Sequence changes in a minibinder designed against a DUF6673 family protein

The target is a DUF6673 family protein from Filifactor alocis.

Target sequence: MAQFKRRNNVLDLDFDGVLFTVDPTKKEFLNAVNNFRKKAVEMQDLSDSEDFAKSFESALKGLVGCIDEMLGENAAKKIFGDSEINLFDCLDVIEYVMNSLQEFNAEKSKKYNIARVAR

Starting minibinder sequence: DEEETEEEARKKLKYVKKILKELFKEAKKTGGKKSAKSYFKAALKLFKELFKVLAMYLDVMLQEIKKLIKGEEEEEEEEEERRRRRRRRRRR

This is the structural model for those sequences.
């Protein structure tokens, strides 16, 4: 018996042909973003580190881990392939996810606001 | 209010990314991490700022997710209430 899997509340993410589908209302995604925020706060304290190169490498590993939590196992490796992963590419991924989430929310808000305001 | 906070976080992130990219380009021209002590201090300061701004950006993202969850809950509640009202109207 075929049941269509509807994409009612999913983000369709396209990183130069590498496709991901993420449900931003699932607990796993919320937890991943919250964990990422906590890690970003912790990374602020790395500025007091004796070794900038070690702190930078730790931060890069942290960003990769957060991308994988948001998008799924090995997501960063899939997006970047065999290329050397750098800080700025990781930040670009995060910005893309945020933009996609906001576009999705804006579309939903337009539907609700038009129906309610017109009444 | 939320759009203004989001716009500020986006602008700050882009700005810090741009300056950090320029700093790494200059450090690369200098040819060595140990020979660029002044670049190291600047990079460390920007590194802290980057994660401060990133935390703000992720706070905005959390708020967007919570809006989605809240909106779904309101839709379900409205649909259930409409079903309850239809049943009550049949009695009357």

All structures and binding effects described here are inferred by computation, and none has been measured.

1. The change F40I, in the binder's second helix, leaves predicted binding about level with that of the parent, the best design so far and here the starting sequence. Isoleucine lies against the target's Phe52 just as phenylalanine does, although the binder's Glu75 loses touch with the target's Tyr112. An aromatic ring seems unnecessary at position 40. The parent is retained.

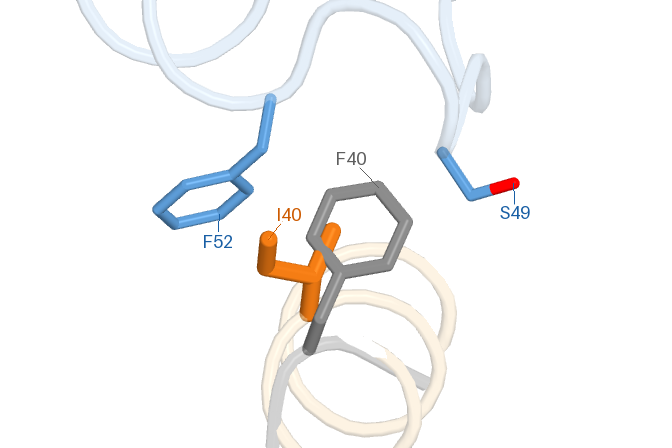
F40I beside the target's Ser49 and Phe52, with the old side chain in gray, the new one in orange and target residues in blue. In every panel, a dashed line is a polar contact in that particular model; a bond that most other predictions lack is treated as absent in the text.

2. With E78H, farther along the second helix, the variant ranks about the same as the parent. The binder's Glu78 forms a salt bridge with the target's Arg116, whereas histidine finds no lasting partner. This outlying ion pair probably contributes little, as is common when charges remain exposed to water. Glutamate stays.

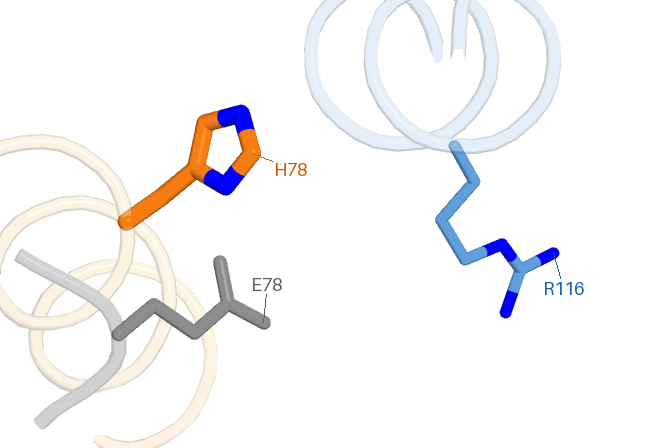
E78H and the target's Arg116.

3. F40Q yields a predicted gain. Glutamine keeps the contact with the target's Phe52. Elsewhere, the binder's Met61 reaches the target's Val97, while binder residues Phe51 and Leu62 lose contact with the target's Gln44 and Arg37, respectively. These shifts do not clearly explain the result. Since isoleucine makes no difference here, polarity may matter more than the removal of the ring: glutamine can touch Phe52 with its methylene groups while offering an amide to water. This variant becomes the parent.

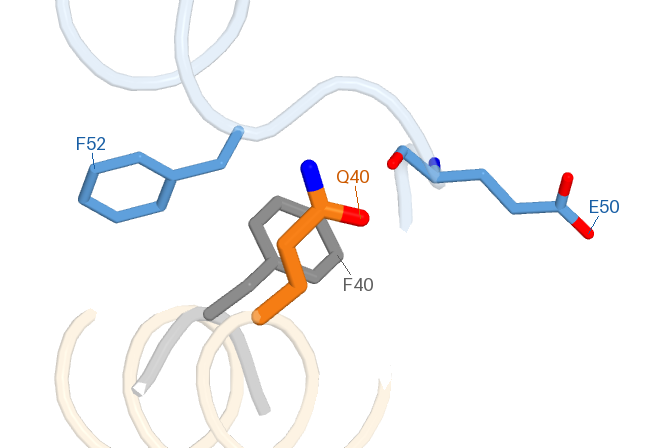
F40Q near the target's Glu50 and Phe52.

4. R92Q, at the binder's C-terminus, has no appreciable effect on predicted binding. Neither arginine nor glutamine makes a persistent contact with the target, so the charge removed has no partner to lose. Small shifts elsewhere, including the binder's Leu44 leaving the target's Phe52, have no evident net cost. The change is not kept.

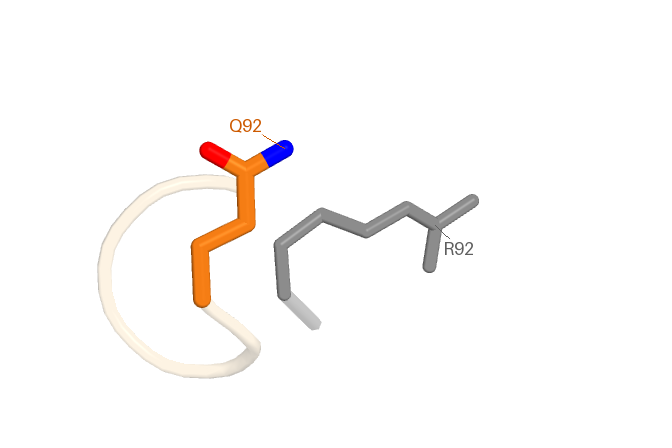
R92Q, with no target residue close enough to be drawn.

5. L44I, in the second helix, is expected neither to help nor to hurt. The binder's leucine touches the target's Ser47 and Phe52, and isoleucine keeps Phe52 while exchanging Ser47 for Asp48. The two side chains have the same size and similar hydrophobicity, and this site appears to accept either branching pattern. The parent stands.

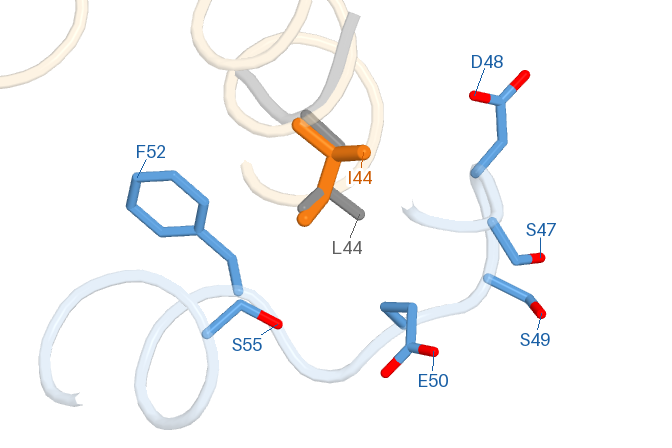
L44I among the target's Ser47, Asp48, Phe52 and Ser55.

6. L68F is predicted to destabilize the complex. In the parent, Leu68 of the second helix fits among the target's Pro24, Thr25, Phe104 and Lys108. Phenylalanine keeps the last three but trades Pro24 for Asn9. Farther back along the helix, the binder's Leu54 parts from the target's Leu91, and its Met61 from the target's Val97. The larger, rigid ring may displace the helix enough to loosen these hydrophobic contacts. Leucine is retained.

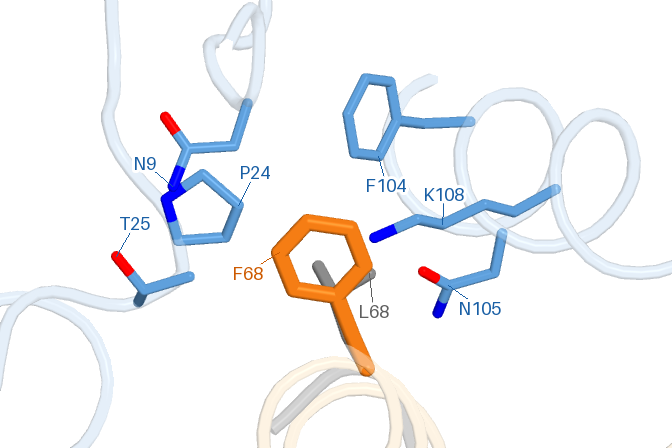
L68F with the target's Asn9, Pro24, Thr25, Phe104 and Lys108.

7. The charge reversal E72K ranks alongside the parent. It removes the salt bridge between this second-helix position and the target's Lys108, and the new lysine instead rests against the target's Thr25 and forms a hydrogen bond with it. Either the new interaction offsets the old one or neither carries much weight. Glu72 remains.

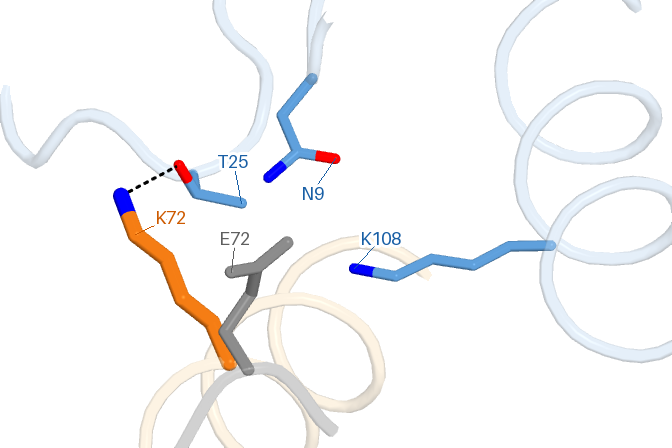
E72K with the target's Asn9, Thr25 and Lys108.

8. For E64N, also in the second helix, predicted binding is essentially unchanged. The binder's Glu64 touches the target's Leu101 and Gln102 and hydrogen-bonds to Asn105, which the shorter asparagine only grazes. Some first-helix hydrogen bonds also disappear, but the binder's Leu54 and Leu58 pick up the target's Met98, and its Met61 reaches the target's Leu101. Nonpolar contact may be compensating for the polar interactions given up. The change is set aside.

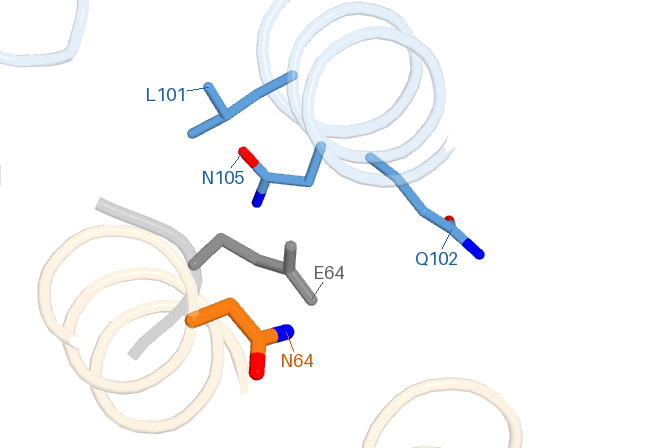
E64N facing the target's Leu101, Gln102 and Asn105.

9. I65P gives a poorer predicted binder. The binder's Ile65 sits in a hydrophobic patch formed by the target's Phe29, Leu30, Val33 and Leu101, of which proline reaches only Leu30. Proline also lacks the backbone NH needed for regular helical hydrogen bonding, so it may distort the second helix. Consistent with this, the binder's Leu54 loses the target's Leu91, and its Tyr57 loses the target's Ile94 and Glu95. The parent is kept.

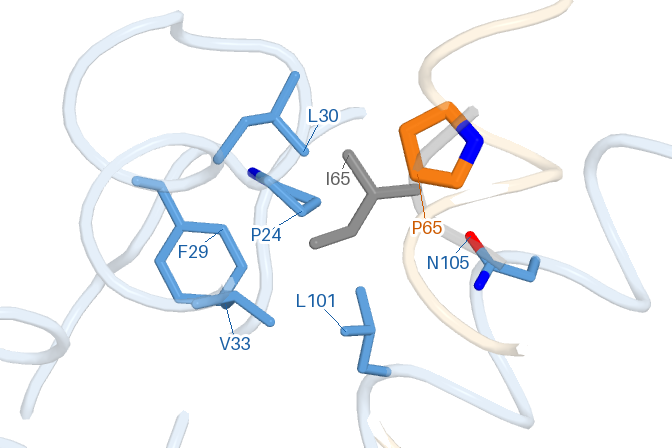
I65P with the target's Phe29, Leu30, Val33 and Leu101.

10. E75R, in the outer stretch of the second helix, brings neither a predicted gain nor a loss. The parent's glutamate only brushes the target's Lys108. Arginine lies against the target's Tyr112 but brings a positive charge near Lys108, and the binder's Arg82 likewise approaches the target's Arg119. Added contact and repulsion may cancel, or both may be weak at this edge of the interface. The change is not carried forward.

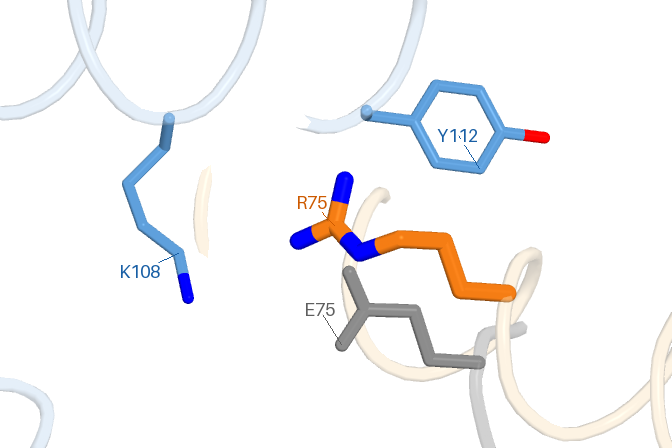
E75R beside the target's Lys108 and Tyr112.

11. I65T is predicted to stabilize the complex. Of isoleucine's hydrophobic partners on the target, threonine keeps only Leu30, but it adds a hydrogen bond to the target's Asn105. The binder's Met61 now reaches the target's Leu101 and Gln102, and its Leu58 reaches the target's Met98, although binder residues Glu6 and Arg10 lose their hydrogen bonds to the target. Proline also keeps only Leu30, so reduced size alone is an unlikely explanation. Threonine probably benefits from supplying a hydroxyl while preserving the backbone NH. This variant is the new parent.

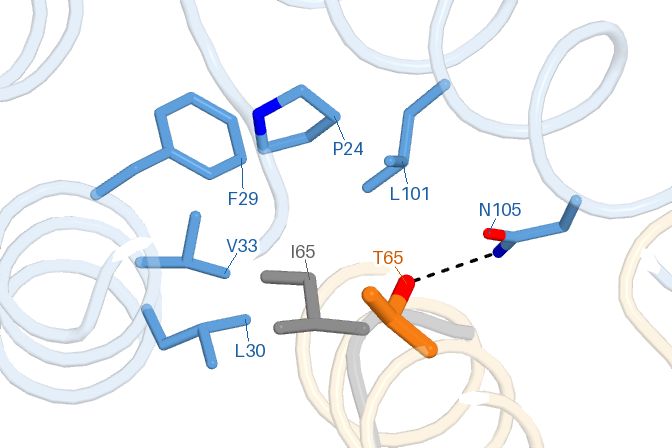
I65T with the target's Phe29, Leu30, Val33, Leu101 and Asn105.

12. F51L produces a large predicted loss. The binder's Phe51, in the second helix, spans the target's Ala40, Met43, Gln44 and Ala59, whereas leucine touches only Met43 and Phe36. The first helix shifts as well: the binder's Arg10 regains hydrogen bonds, but its Lys17 loses contact with the target's Phe88 and Leu91. The small target alanines plausibly leave a hollow that a broad ring fills and leucine cannot, so hydrophobicity alone seems insufficient. Phe51 stays.

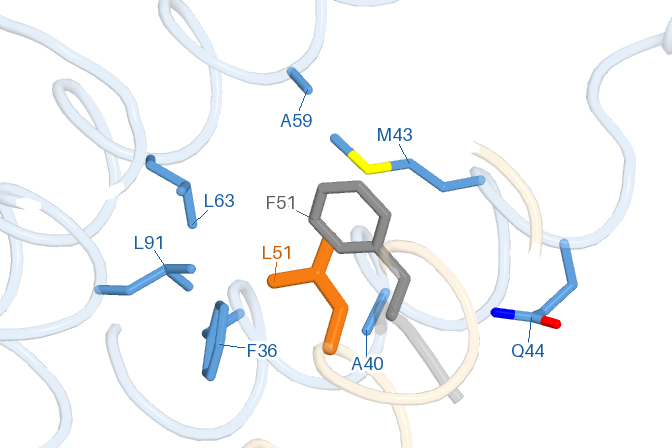
F51L among the target's Phe36, Ala40, Met43, Gln44 and Ala59.

13. The variant carrying L50I ranks worse than the parent. Both side chains touch the target's Leu91, and the contacts do not account for the difference. Isoleucine branches closer to the backbone and favors helices less than leucine does, which might matter more in this part of the second helix than at binder position 44. Leucine is kept.

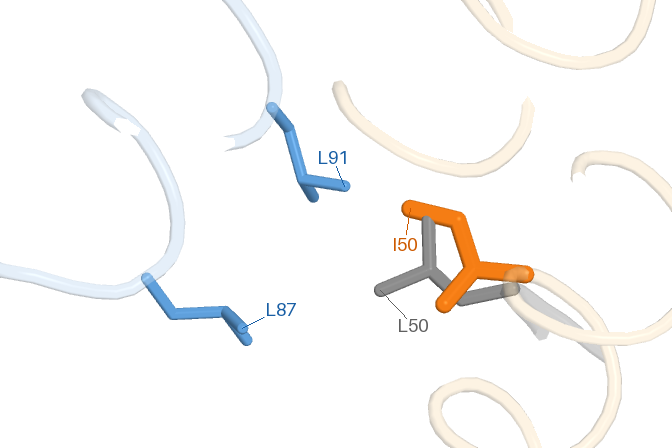
L50I next to the target's Leu87 and Leu91.

14. F47L, in the second helix, is expected to help. Leucine preserves the contacts with the target's Phe56 and Ala59 and exchanges Leu87 for Ser55. Around it, the binder's Leu20 and Ala43 gain contact with the target's Phe56, and its Ala27 with the target's Phe52, though binder residues Lys17 and Leu54 give up the target's Phe88 and Ala40, respectively. The smaller side chain may let both binder helices close around the target's own aromatic rings. The variant takes over as parent.

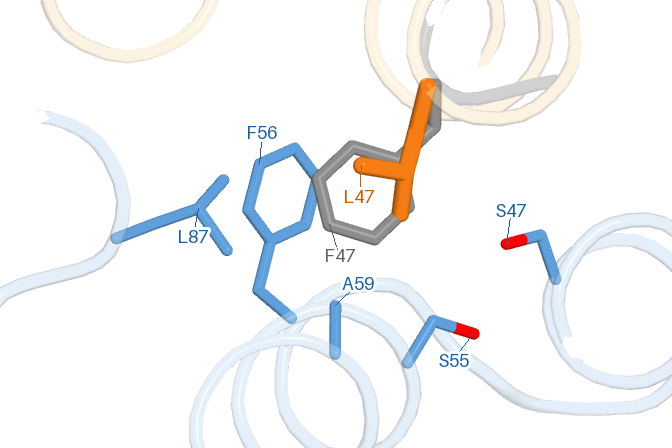
F47L with the target's Ser55, Phe56, Ala59 and Leu87.

15. Y57Q is expected to hurt. Tyrosine and glutamine both touch the target's Met98 from the second helix, but glutamine offers less nonpolar surface to the methionine, whose sulfur often pairs well with aromatic rings. The binder's Leu54 also moves from the target's Phe36 to Met98, and its Leu47 loses the target's Ser55. A new hydrogen bond from the binder's Arg10 to the target's Gln102 apparently does not compensate. Tyr57 is retained.

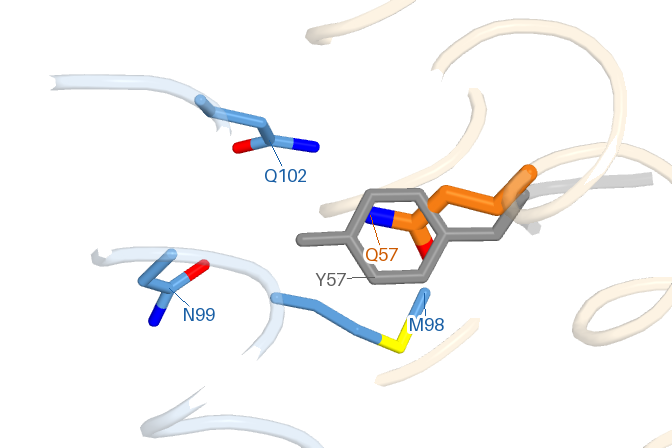
Y57Q near the target's Met98, Asn99 and Gln102.

16. With L54F, the variant ranks far worse. Locally the second helix gains contact, since leucine touches the target's Phe36 and phenylalanine also reaches Leu91 and Ile94. However, the binder's Leu20 and Leu44 lose the target's Phe56, and its Ala27 loses the target's Phe52. The ring may act as a wedge, lifting the binder away from those aromatic residues and undoing much of the close fit that accompanies F47L. The parent is unchanged.

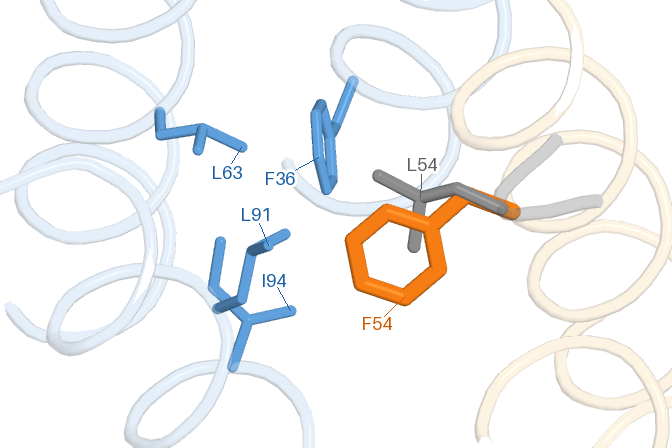
L54F among the target's Phe36, Leu63, Leu91 and Ile94.

17. K21R, in the first helix, leaves the predicted stability of the complex much as it is. Lysine and arginine both lie against the target's Phe88, and each offers an aliphatic stem ending in a positive charge. The site appears indifferent to which basic group it receives, and the change is not adopted.

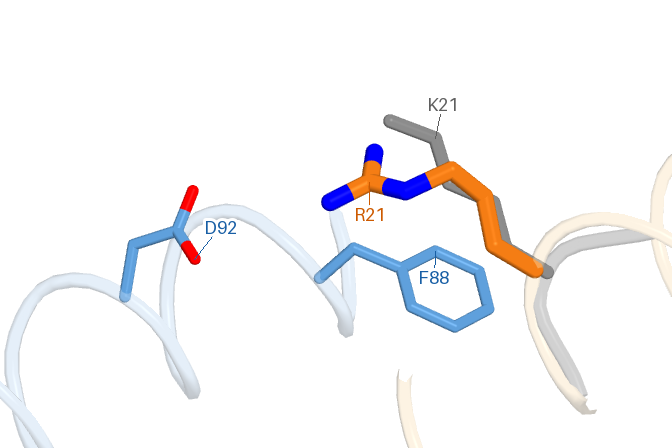
K21R beside the target's Phe88 and Asp92.

The best design overall combines F40Q, I65T and F47L. It is a far better predicted binder than the starting sequence, and its interface is modelled with confidence.

Final minibinder sequence: DEEETEEEARKKLKYVKKILKELFKEAKKTGGKKSAKSYQKAALKLLKELFKVLAMYLDVMLQETKKLIKGEEEEEEEEEERRRRRRRRRRR

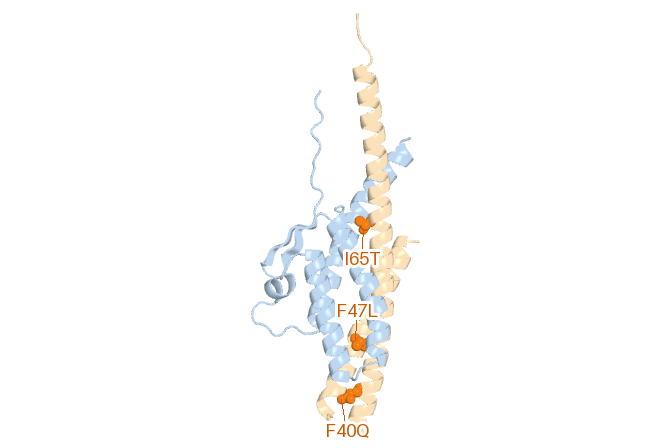
The final complex, with the target in pale blue, the binder in pale orange and the side chains that differ from the start as orange spheres.

The predictions favor a binder whose second helix presents a closely fitted hydrophobic face. At binder position 51 they call for the breadth of phenylalanine, which in the final design meets the target's Ala40, Met43, Ala59 and Leu63. Leucine is preferred to phenylalanine at binder positions 47, 54 and 68, and to isoleucine at 50, while tyrosine at 57 suits the target's Met98 better than glutamine does. The first helix completes this surface, with Leu20 and Phe24 against the target's Phe56 and Phe88. Its Lys17 forms salt bridges with the target's Asp92 and Glu95, although none of these three binder positions is varied here.

Polar side chains are favored at two binder sites: glutamine at 40, beside the target's Phe52, and threonine at 65, where it touches the target's Leu30 and hydrogen-bonds to Asn105. The substitutions tried at binder positions 21, 44, 64, 72, 75, 78 and 92 make little predicted difference, even when they remove a salt bridge. The predictions argue most strongly against shrinking the binder's Phe51 or enlarging its Leu54, and they also disfavor a proline at position 65, within the helix that carries most of the interface.